# Side-chain swaps in a nanobody against Cas2

The surface this nanobody covered on the CRISPR-associated endoribonuclease Cas2 from Marichromatium consisted mainly of a helix face and a neighbouring strand, with small hydrophobic residues flanked by charged ones. All structures were modelled, and every binding effect was predicted from those models rather than measured.

Target sequence: MARKQLFLLAYDIADDGRRNRVHREATDLGIALQYSVFLIPATVAEIDRFVVLIGGIIDQRADDIRVYPLPSRLEVWRRGRQSLPAGMALEMDGPLGDAVSRLVGNRELD

Starting nanobody: QVQLVESGGGSVQAGGSLRLSCAASGSIHRIYITGWYRQAPGKQRELVAAINTGGVTIYADFVKGRFTISRDNAKNTVYLQMNSLKPEDTAVYYCKAIERGPNPYRRLKFYWGQGTQVTVSS

Predicted complex (target, then binder):
């Protein structure tokens, strides 16, 4: 069974219709950190599938898509109103939240 | 720049077969996924199949084993073998290549071919 890891998806899509369709696909796979920025717990095959699916949606001349693999030990820094570990756990009950929490793991907060 | 040239489209009776080819040229060293998409009149483009440089394949659910994607690395060409064709497969088929940019930018770039018409008659 292929191993899940974390990816950071960021996009800037010019058209509202295309942006809504990409957002819908991203929400099915991951958790929004901001508008158009997602943490996605996925295997490489799953993230490649996402990329090919949105490839049918985007306009390559107007839109910018970026996907970064994240390290297995992720250090998270929080500032402002949203708190990632605690807020994520509270808002991410269910399979997606469990997958992300498992991959993020424990962190020292001194 | 990357150029993609599709070929192999045409007309066939229902139940027939066609093989589409997508030859890539130019600055192709960062292409890591190549795929086929289709668009029927009045419909949105949809994924058909894709393959990465490691040979991992992805198929849309409607393919149901009727289509097979493959690649020939020596020729920089990706093929779509289409068997058991149905009238609902009628569409323009587009090859698309996905480039992953270098660190630190990692911006995805998408290149389209010109499209090739596939027509399946009853």
């Amino acid at each position: 069974m292929a191993r899940k890891q974390l990816f950071l998806l960021a996009y800037d899509i010019a058209d509202d219709g295309r942006r809504n369709r990409v957002h819908r696909e991203a929400t099915d796979l991951g958790i929004a950190l901001q508008y158009s920025v997602f943490l996605i717990p996925a295997t490489v095959a799953e993230i490649d599938r996402f990329v090919v699916l949105i490839g049918g949606i985007i306009d390559q001349r107007a839109d910018d898509i970026r996907v970064y693999p994240l390290p297995s030990r992720l250090e998270v820094w929080r500032r402002g109103r949203q708190s990632l570990p605690a807020g994520m756990a509270l808002e991410m009950d269910g399979p997606l939240g469990d997958a992300v929490s498992r991959l993020v793991g424990n962190r020292e907060l001194d | 720049q990357v150029q993609l040239v599709e070929s192999g489209g045409g007309s066939v009776q229902a139940g027939g077969s066609l093989r589409l080819s997508c030859a890539a040229s130019g600055s192709i060293h960062r292409i890591y996924i190549t795929g086929w998409y289709r668009q029927a009149p009045g419909k949105q483009r949809e994924l058909v199949a894709a393959i990465n440089t490691g040979g991992v394949t992805i198929y849309a659910d409607f393919v149901k084993g009727r289509f097979t994607i493959s690649r020939d690395n020596a020729k920089n060409t990706v093929y779509l073998q289409m068997n058991s064709l149905k009238p609902e497969d009628t569409a323009v088929y587009y090859c698309k290549a996905i480039e992953r940019g270098p660190n630190p930018y990692r911006r995805l770039k998408f290149y389209w071919g010109q499209g090739t018409q596939v027509t399946v008659s009853s």

Numbering runs sequentially along each chain, without an antibody scheme. Initially, the binder's framework, CDR1 and CDR2 lay against the target helix around D48 and V52, while CDR3 reached the target strand from D64 to Y68. Each candidate was made from the baseline, the best design so far, and compared with it. All swaps were in the binder.

## Candidate 1: I33->T

I'd call I33->T a clear loser for predicted binding. In CDR1, I33 had packed against target D48 and V52, and with threonine no reliable pose emerged. A smaller, polar side chain probably covered that valine poorly.

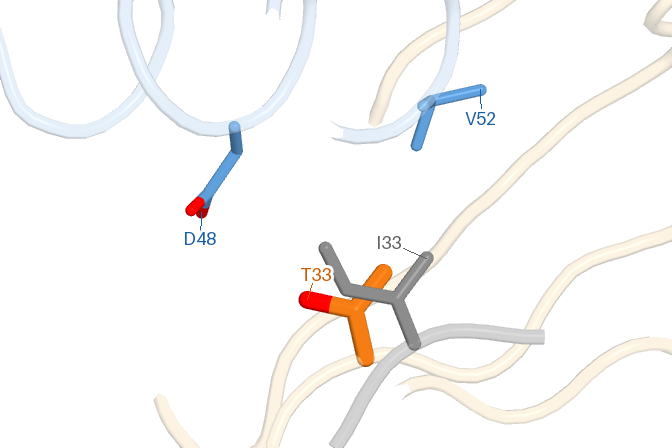
I33->T beside target D48 and V52, with the old side chain gray, the new one orange and target residues blue. Each close-up shows one of several predicted models, with close polar atoms joined by dashes; a bond that most other predictions lack is treated as absent in the text.

## Candidate 2: F110->L

Owing to F110->L, the modelled complex weakened. The CDR3 phenylalanine had rested on target V51, G55 and I58, whereas the leucine variant could not be placed with confidence. Glycine leaves a helix surface exposed, and a flat ring may have covered it better.

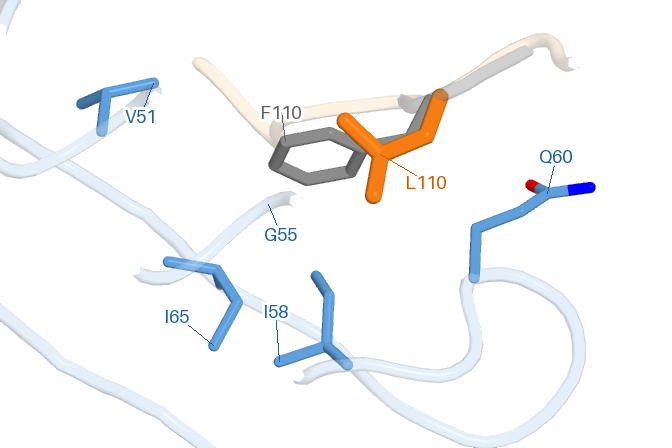
F110->L near target V51, G55 and I58.

## Candidate 3: P104->D

P104->D in CDR3 favored predicted binding. Proline had grazed target Y68, and aspartate only grazed target P69. Elsewhere, binder Y32 gained a hydrogen bond to target D48, and binder Y105 traded its backbone hydrogen bonds for packing on target Y68. Removing proline's constraint may have let the loop resettle. This became the baseline.

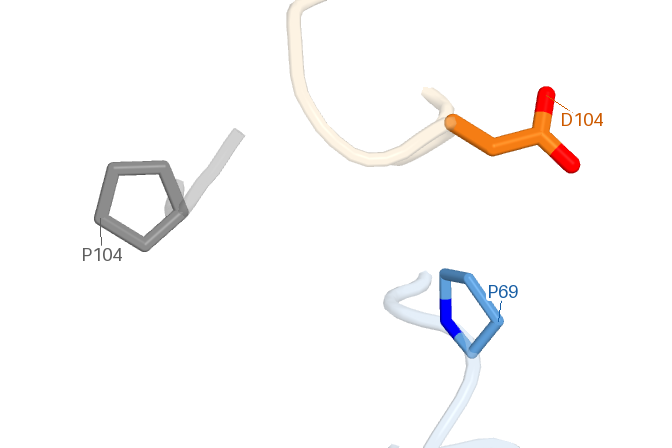
P104->D near target P69, with the old binder laid onto the new pose.

## Candidate 4: Y105->V + R107->E

What Y105->V + R107->E produced was weaker predicted binding. Valine still packed on target Y68. Binder R107 had paired with target D64 while sitting near the like-charged R66, and glutamate paired with R66 instead. That trade may not have offset the lost ring, though neither CDR3 swap was tested alone.

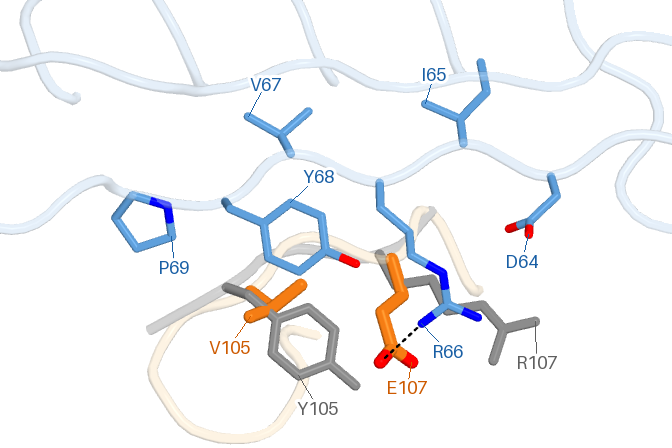
Y105->V + R107->E along the target strand from D64 to P69.

## Candidate 5: V56->R + R106->G

I'd call V56->R + R106->G a predicted winner. In CDR2, valine had made no lasting contact, while the longer arginine reached target A45. In CDR3, glycine gave up a salt bridge to target D48 but kept the backbone hydrogen bond with target V67. Either swap could have been responsible, and both were carried forward.

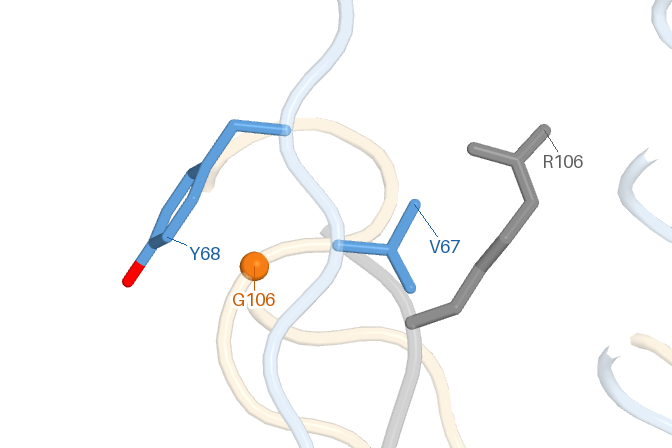
R106->G near target V67 and Y68, with the old binder laid onto the new pose.

## Candidate 6: R107->I + L108->A

With R107->I + L108->A, the modelled complex weakened sharply. Isoleucine touched target V51 but lost arginine's salt bridge to target D64. Binder L108 had packed on target V51 and I65 and bonded to the I65 backbone, while alanine held no contact. Together the swaps probably loosened CDR3 from the strand.

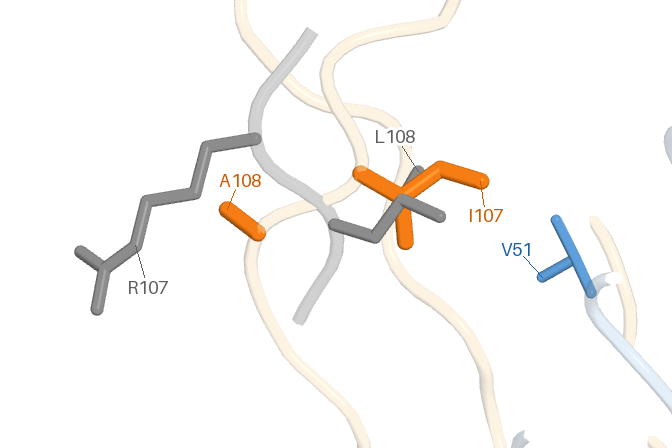
R107->I + L108->A near target V51, with the old binder laid onto the new pose.

## Candidate 7: I28->T + P102->S

I28->T in CDR1 with P102->S in CDR3 favored binding in the prediction. Neither position held a target contact before or after, so any effect was presumably indirect. Binder Y32 regained its hydrogen bond to target D48, lost in candidate 5, and binder D104 packed on target P69. Both swaps joined the baseline.

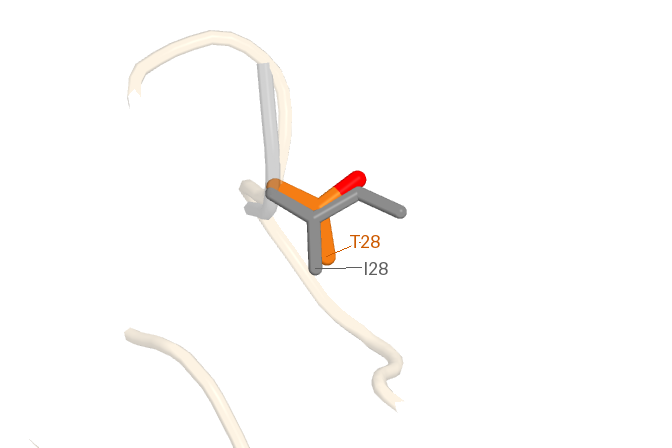
I28->T, with no target residue close enough to draw.

## Candidate 8: D104->T + Y105->F + R107->K

D104->T + Y105->F + R107->K produced much weaker predicted binding. Threonine kept the contact with target P69, and lysine kept the salt bridge to target D64. Binder Y105, however, had by now settled against target F7, I47 and V67, hydrogen bonding to D48, whereas phenylalanine only brushed V67 and Y68. I suspected the missing hydroxyl, but it was not isolated.

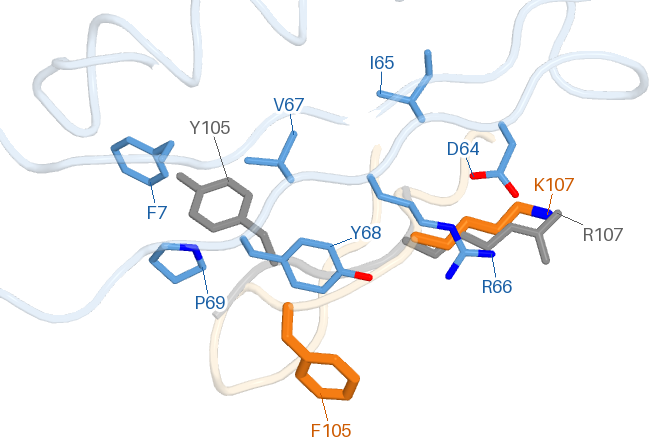
Y105->F + R107->K near target F7, D64 and V67.

## Candidate 9: D104->F + G106->L

I'd call D104->F + G106->L a heavy predicted loss. Phenylalanine lost the contact with target P69. Leucine kept the backbone bond to target V67 and added packing on V67 and P69, but binder Y105 left target F7 and I47. The new packing may have come at the cost of the tyrosine's seat.

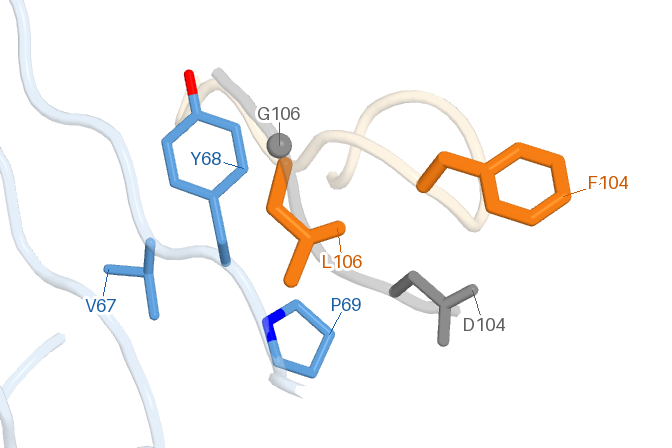
D104->F + G106->L beside target V67, Y68 and P69.

## Candidate 10: Y32->D + I33->V

Owing to Y32->D + I33->V, the computed complex weakened greatly. Valine still packed on target D48 and V52, but aspartate lost tyrosine's contacts with D48, plausibly through repulsion between the acids. Binder Y105 again left target F7 and I47, despite a new salt bridge from binder R100 to target D48.

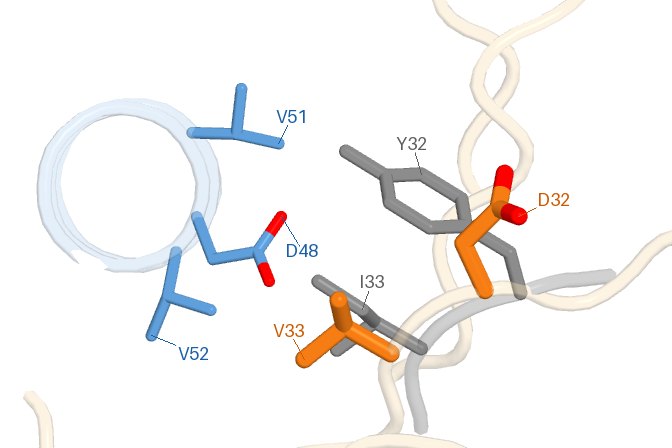
Y32->D + I33->V facing target D48, V51 and V52.

## Candidate 11: G106->E

G106->E in CDR3 strongly disfavored predicted binding. Glycine had bonded backbone to backbone with target V67, and glutamate left no trustworthy pose. Arginine had been accommodated here, pairing with target D48, so negative charge was a likelier problem than size alone.

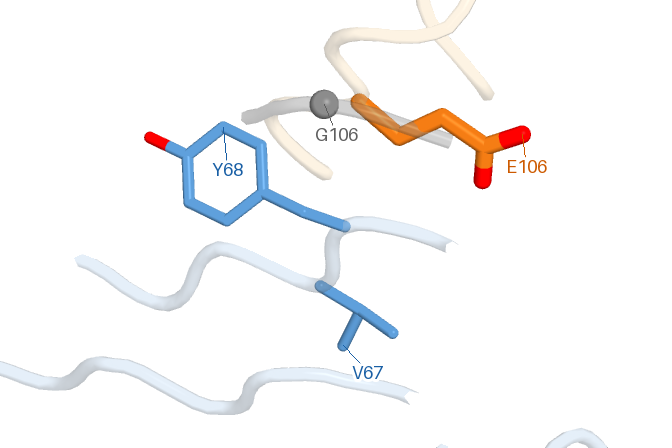
G106->E near target V67 and Y68.

## Candidate 12: Y32->F + N52->T + N103->E

What Y32->F + N52->T + N103->E produced was tighter predicted binding. Phenylalanine lost the hydrogen bond to target D48 and only skimmed D48 and V51. Binder position 52 in CDR2 went from no stable contact to grazing target D48, while position 103 stayed free. Binder R56 gained a salt bridge to target D48, which may explain the improvement. All three swaps were kept.

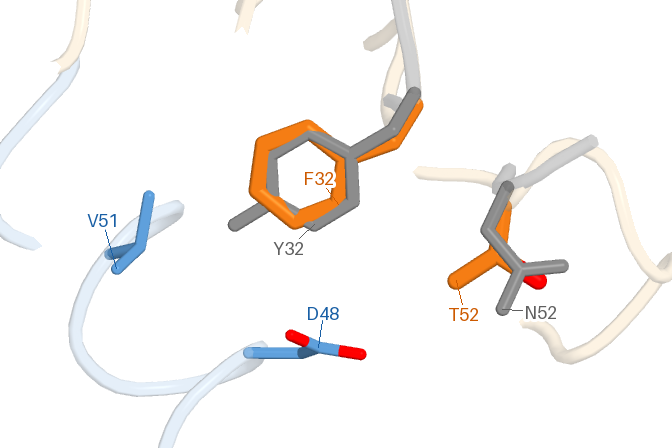
Y32->F + N52->T near target D48 and V51.

## Candidate 13: F110->R

I'd call F110->R a major loser in the prediction. The ring had been lying on target G55, I58 and I65, and arginine yielded no dependable pose. A charged, flexible side chain probably suited this nonpolar patch poorly.

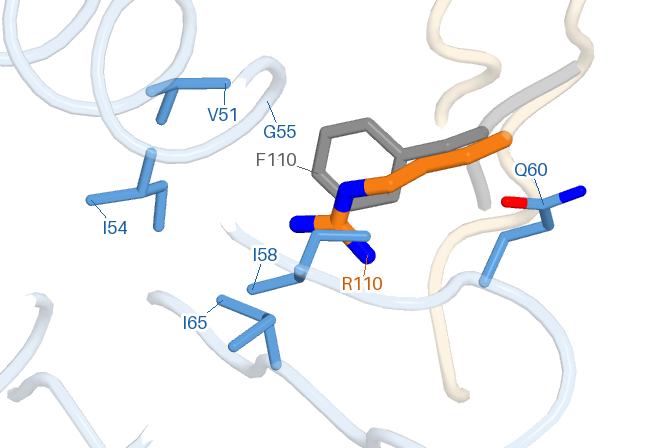
F110->R near target G55, I58 and I65, with the variant laid onto the earlier design's pose.

## Candidate 14: I33->H + I98->Y

With I33->H + I98->Y, the predicted complex weakened severely. Binder I33 had covered target D48 and V52, and I98 in CDR3 had covered target V51 and V52. The variant could not be placed reliably, perhaps because two polar rings crowded a helix face suited to compact aliphatic partners.

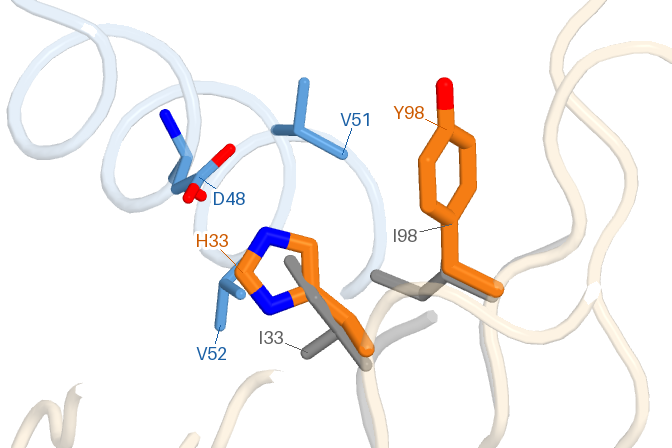
I33->H + I98->Y against target D48, V51 and V52.

## Candidate 15: F32->L

F32->L in CDR1 had a roughly neutral influence on predicted binding. Phenylalanine's light touch on target D48 and V51 disappeared with leucine, suggesting that it had contributed little. The baseline stood.

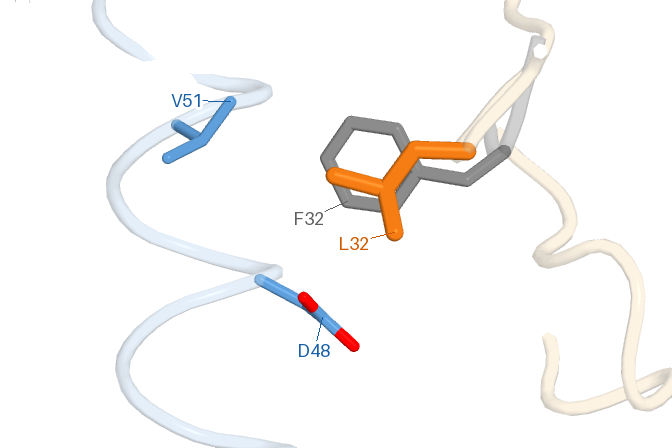
F32->L near target D48 and V51.

## Candidate 16: F32->Y + D104->Y + K109->R

F32->Y + D104->Y + K109->R left predicted binding about unaltered and was not kept. Binder Y32 restored the hydrogen bond to target D48, Y104 packed on target P69 as aspartate had, and position 109 still held no contact. Position 104 apparently did not need an acid.

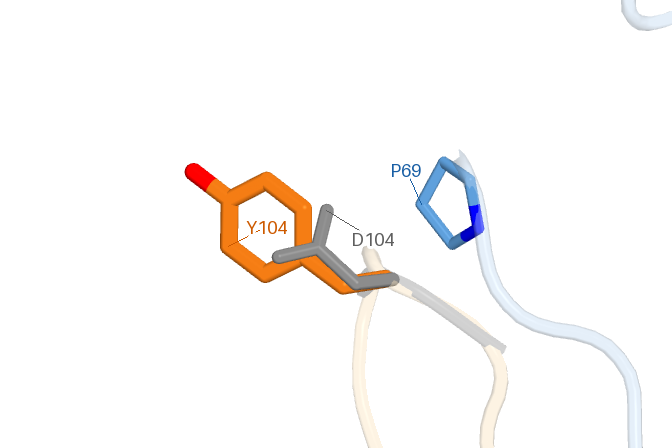
D104->Y beside target P69.

## Candidate 17: R56->S + I58->K + Y105->G

I'd call R56->S + I58->K + Y105->G a large predicted setback. Serine lost arginine's contacts with target A45 and D48. Lysine still packed on target R49, as binder I58 had, but brought like charges together. Glycine gave up tyrosine's hold on target F7, I47, D48 and V67. Any of these could have hurt.

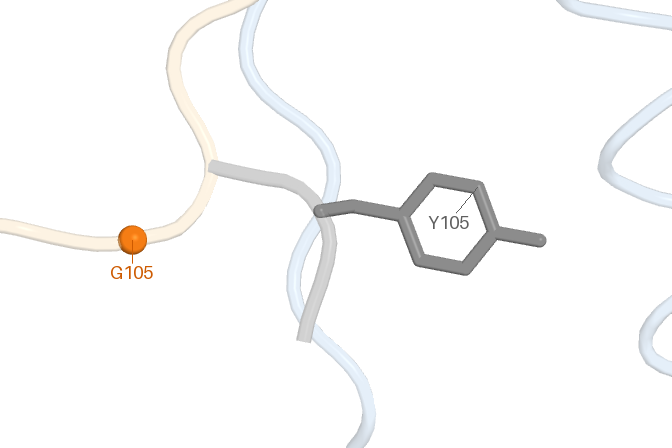
Y105->G, with the old binder laid onto the new pose and no target residue close enough to draw.

## Candidate 18: I33->Y + G106->W

Owing to I33->Y + G106->W, the modelled complex weakened drastically. Binder I33 had packed on target D48 and V52, and G106 had bonded to the target V67 backbone. No convincing pose remained, possibly because the rings did not fit at one or both sites.

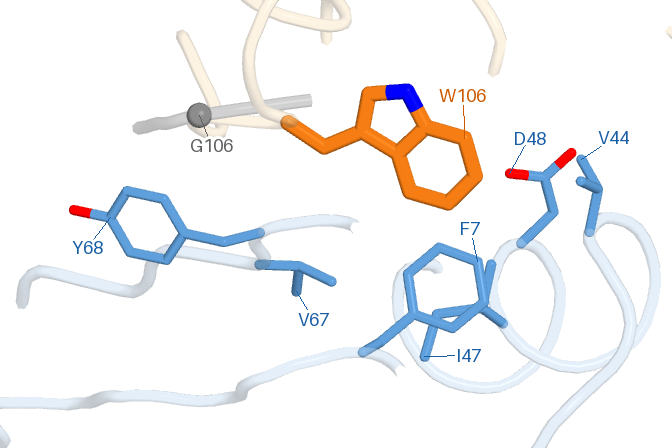
I33->Y + G106->W, shown at position 106 near target F7, I47, D48 and V67.

## What this target wants from a binder

Candidate 12 was the best design, with a confidently modelled interface and far better predicted binding than the start. It carried I28->T + Y32->F + N52->T + V56->R + P102->S + N103->E + P104->D + R106->G.

Final sequence: QVQLVESGGGSVQAGGSLRLSCAASGSTHRIFITGWYRQAPGKQRELVAAITTGGRTIYADFVKGRFTISRDNAKNTVYLQMNSLKPEDTAVYYCKAIERGSEDYGRLKFYWGQGTQVTVSS

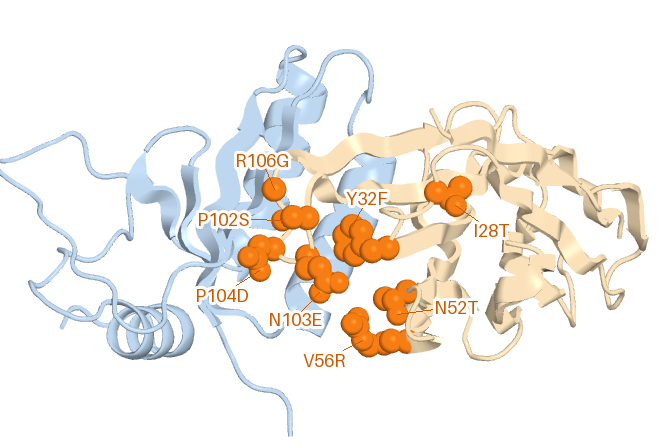
The final complex, with the target pale blue, the binder pale orange and side chains that differ from the start as orange spheres.

On the helix, the predictions favored aliphatic binder residues I33, I98 and L108 over target V51 and V52, with the F110 ring on target G55, I58 and I65. Framework residues Y37, Q44 and W112, never swapped, supplied hydrogen bonds to the target's V52 backbone, R21 and Q60, respectively.

Along the strand, they favored backbone pairing from binder G106 and L108 to target V67 and I65, and binder Y105 seated against target F7, I47 and V67. The target's acids had complementary partners: binder R56 and the Y105 hydroxyl for D48, and binder R107 for D64. Most of these preferences were inferred from combined swaps.

Single swaps argued against threonine at binder position 33, leucine or arginine at 110, and glutamate at 106. Combined swaps also cautioned against an acid at 32, rings at 33 or 98, lysine facing target R49, and replacing binder Y105. Binder positions 32 and 104 otherwise allowed some variety in the models.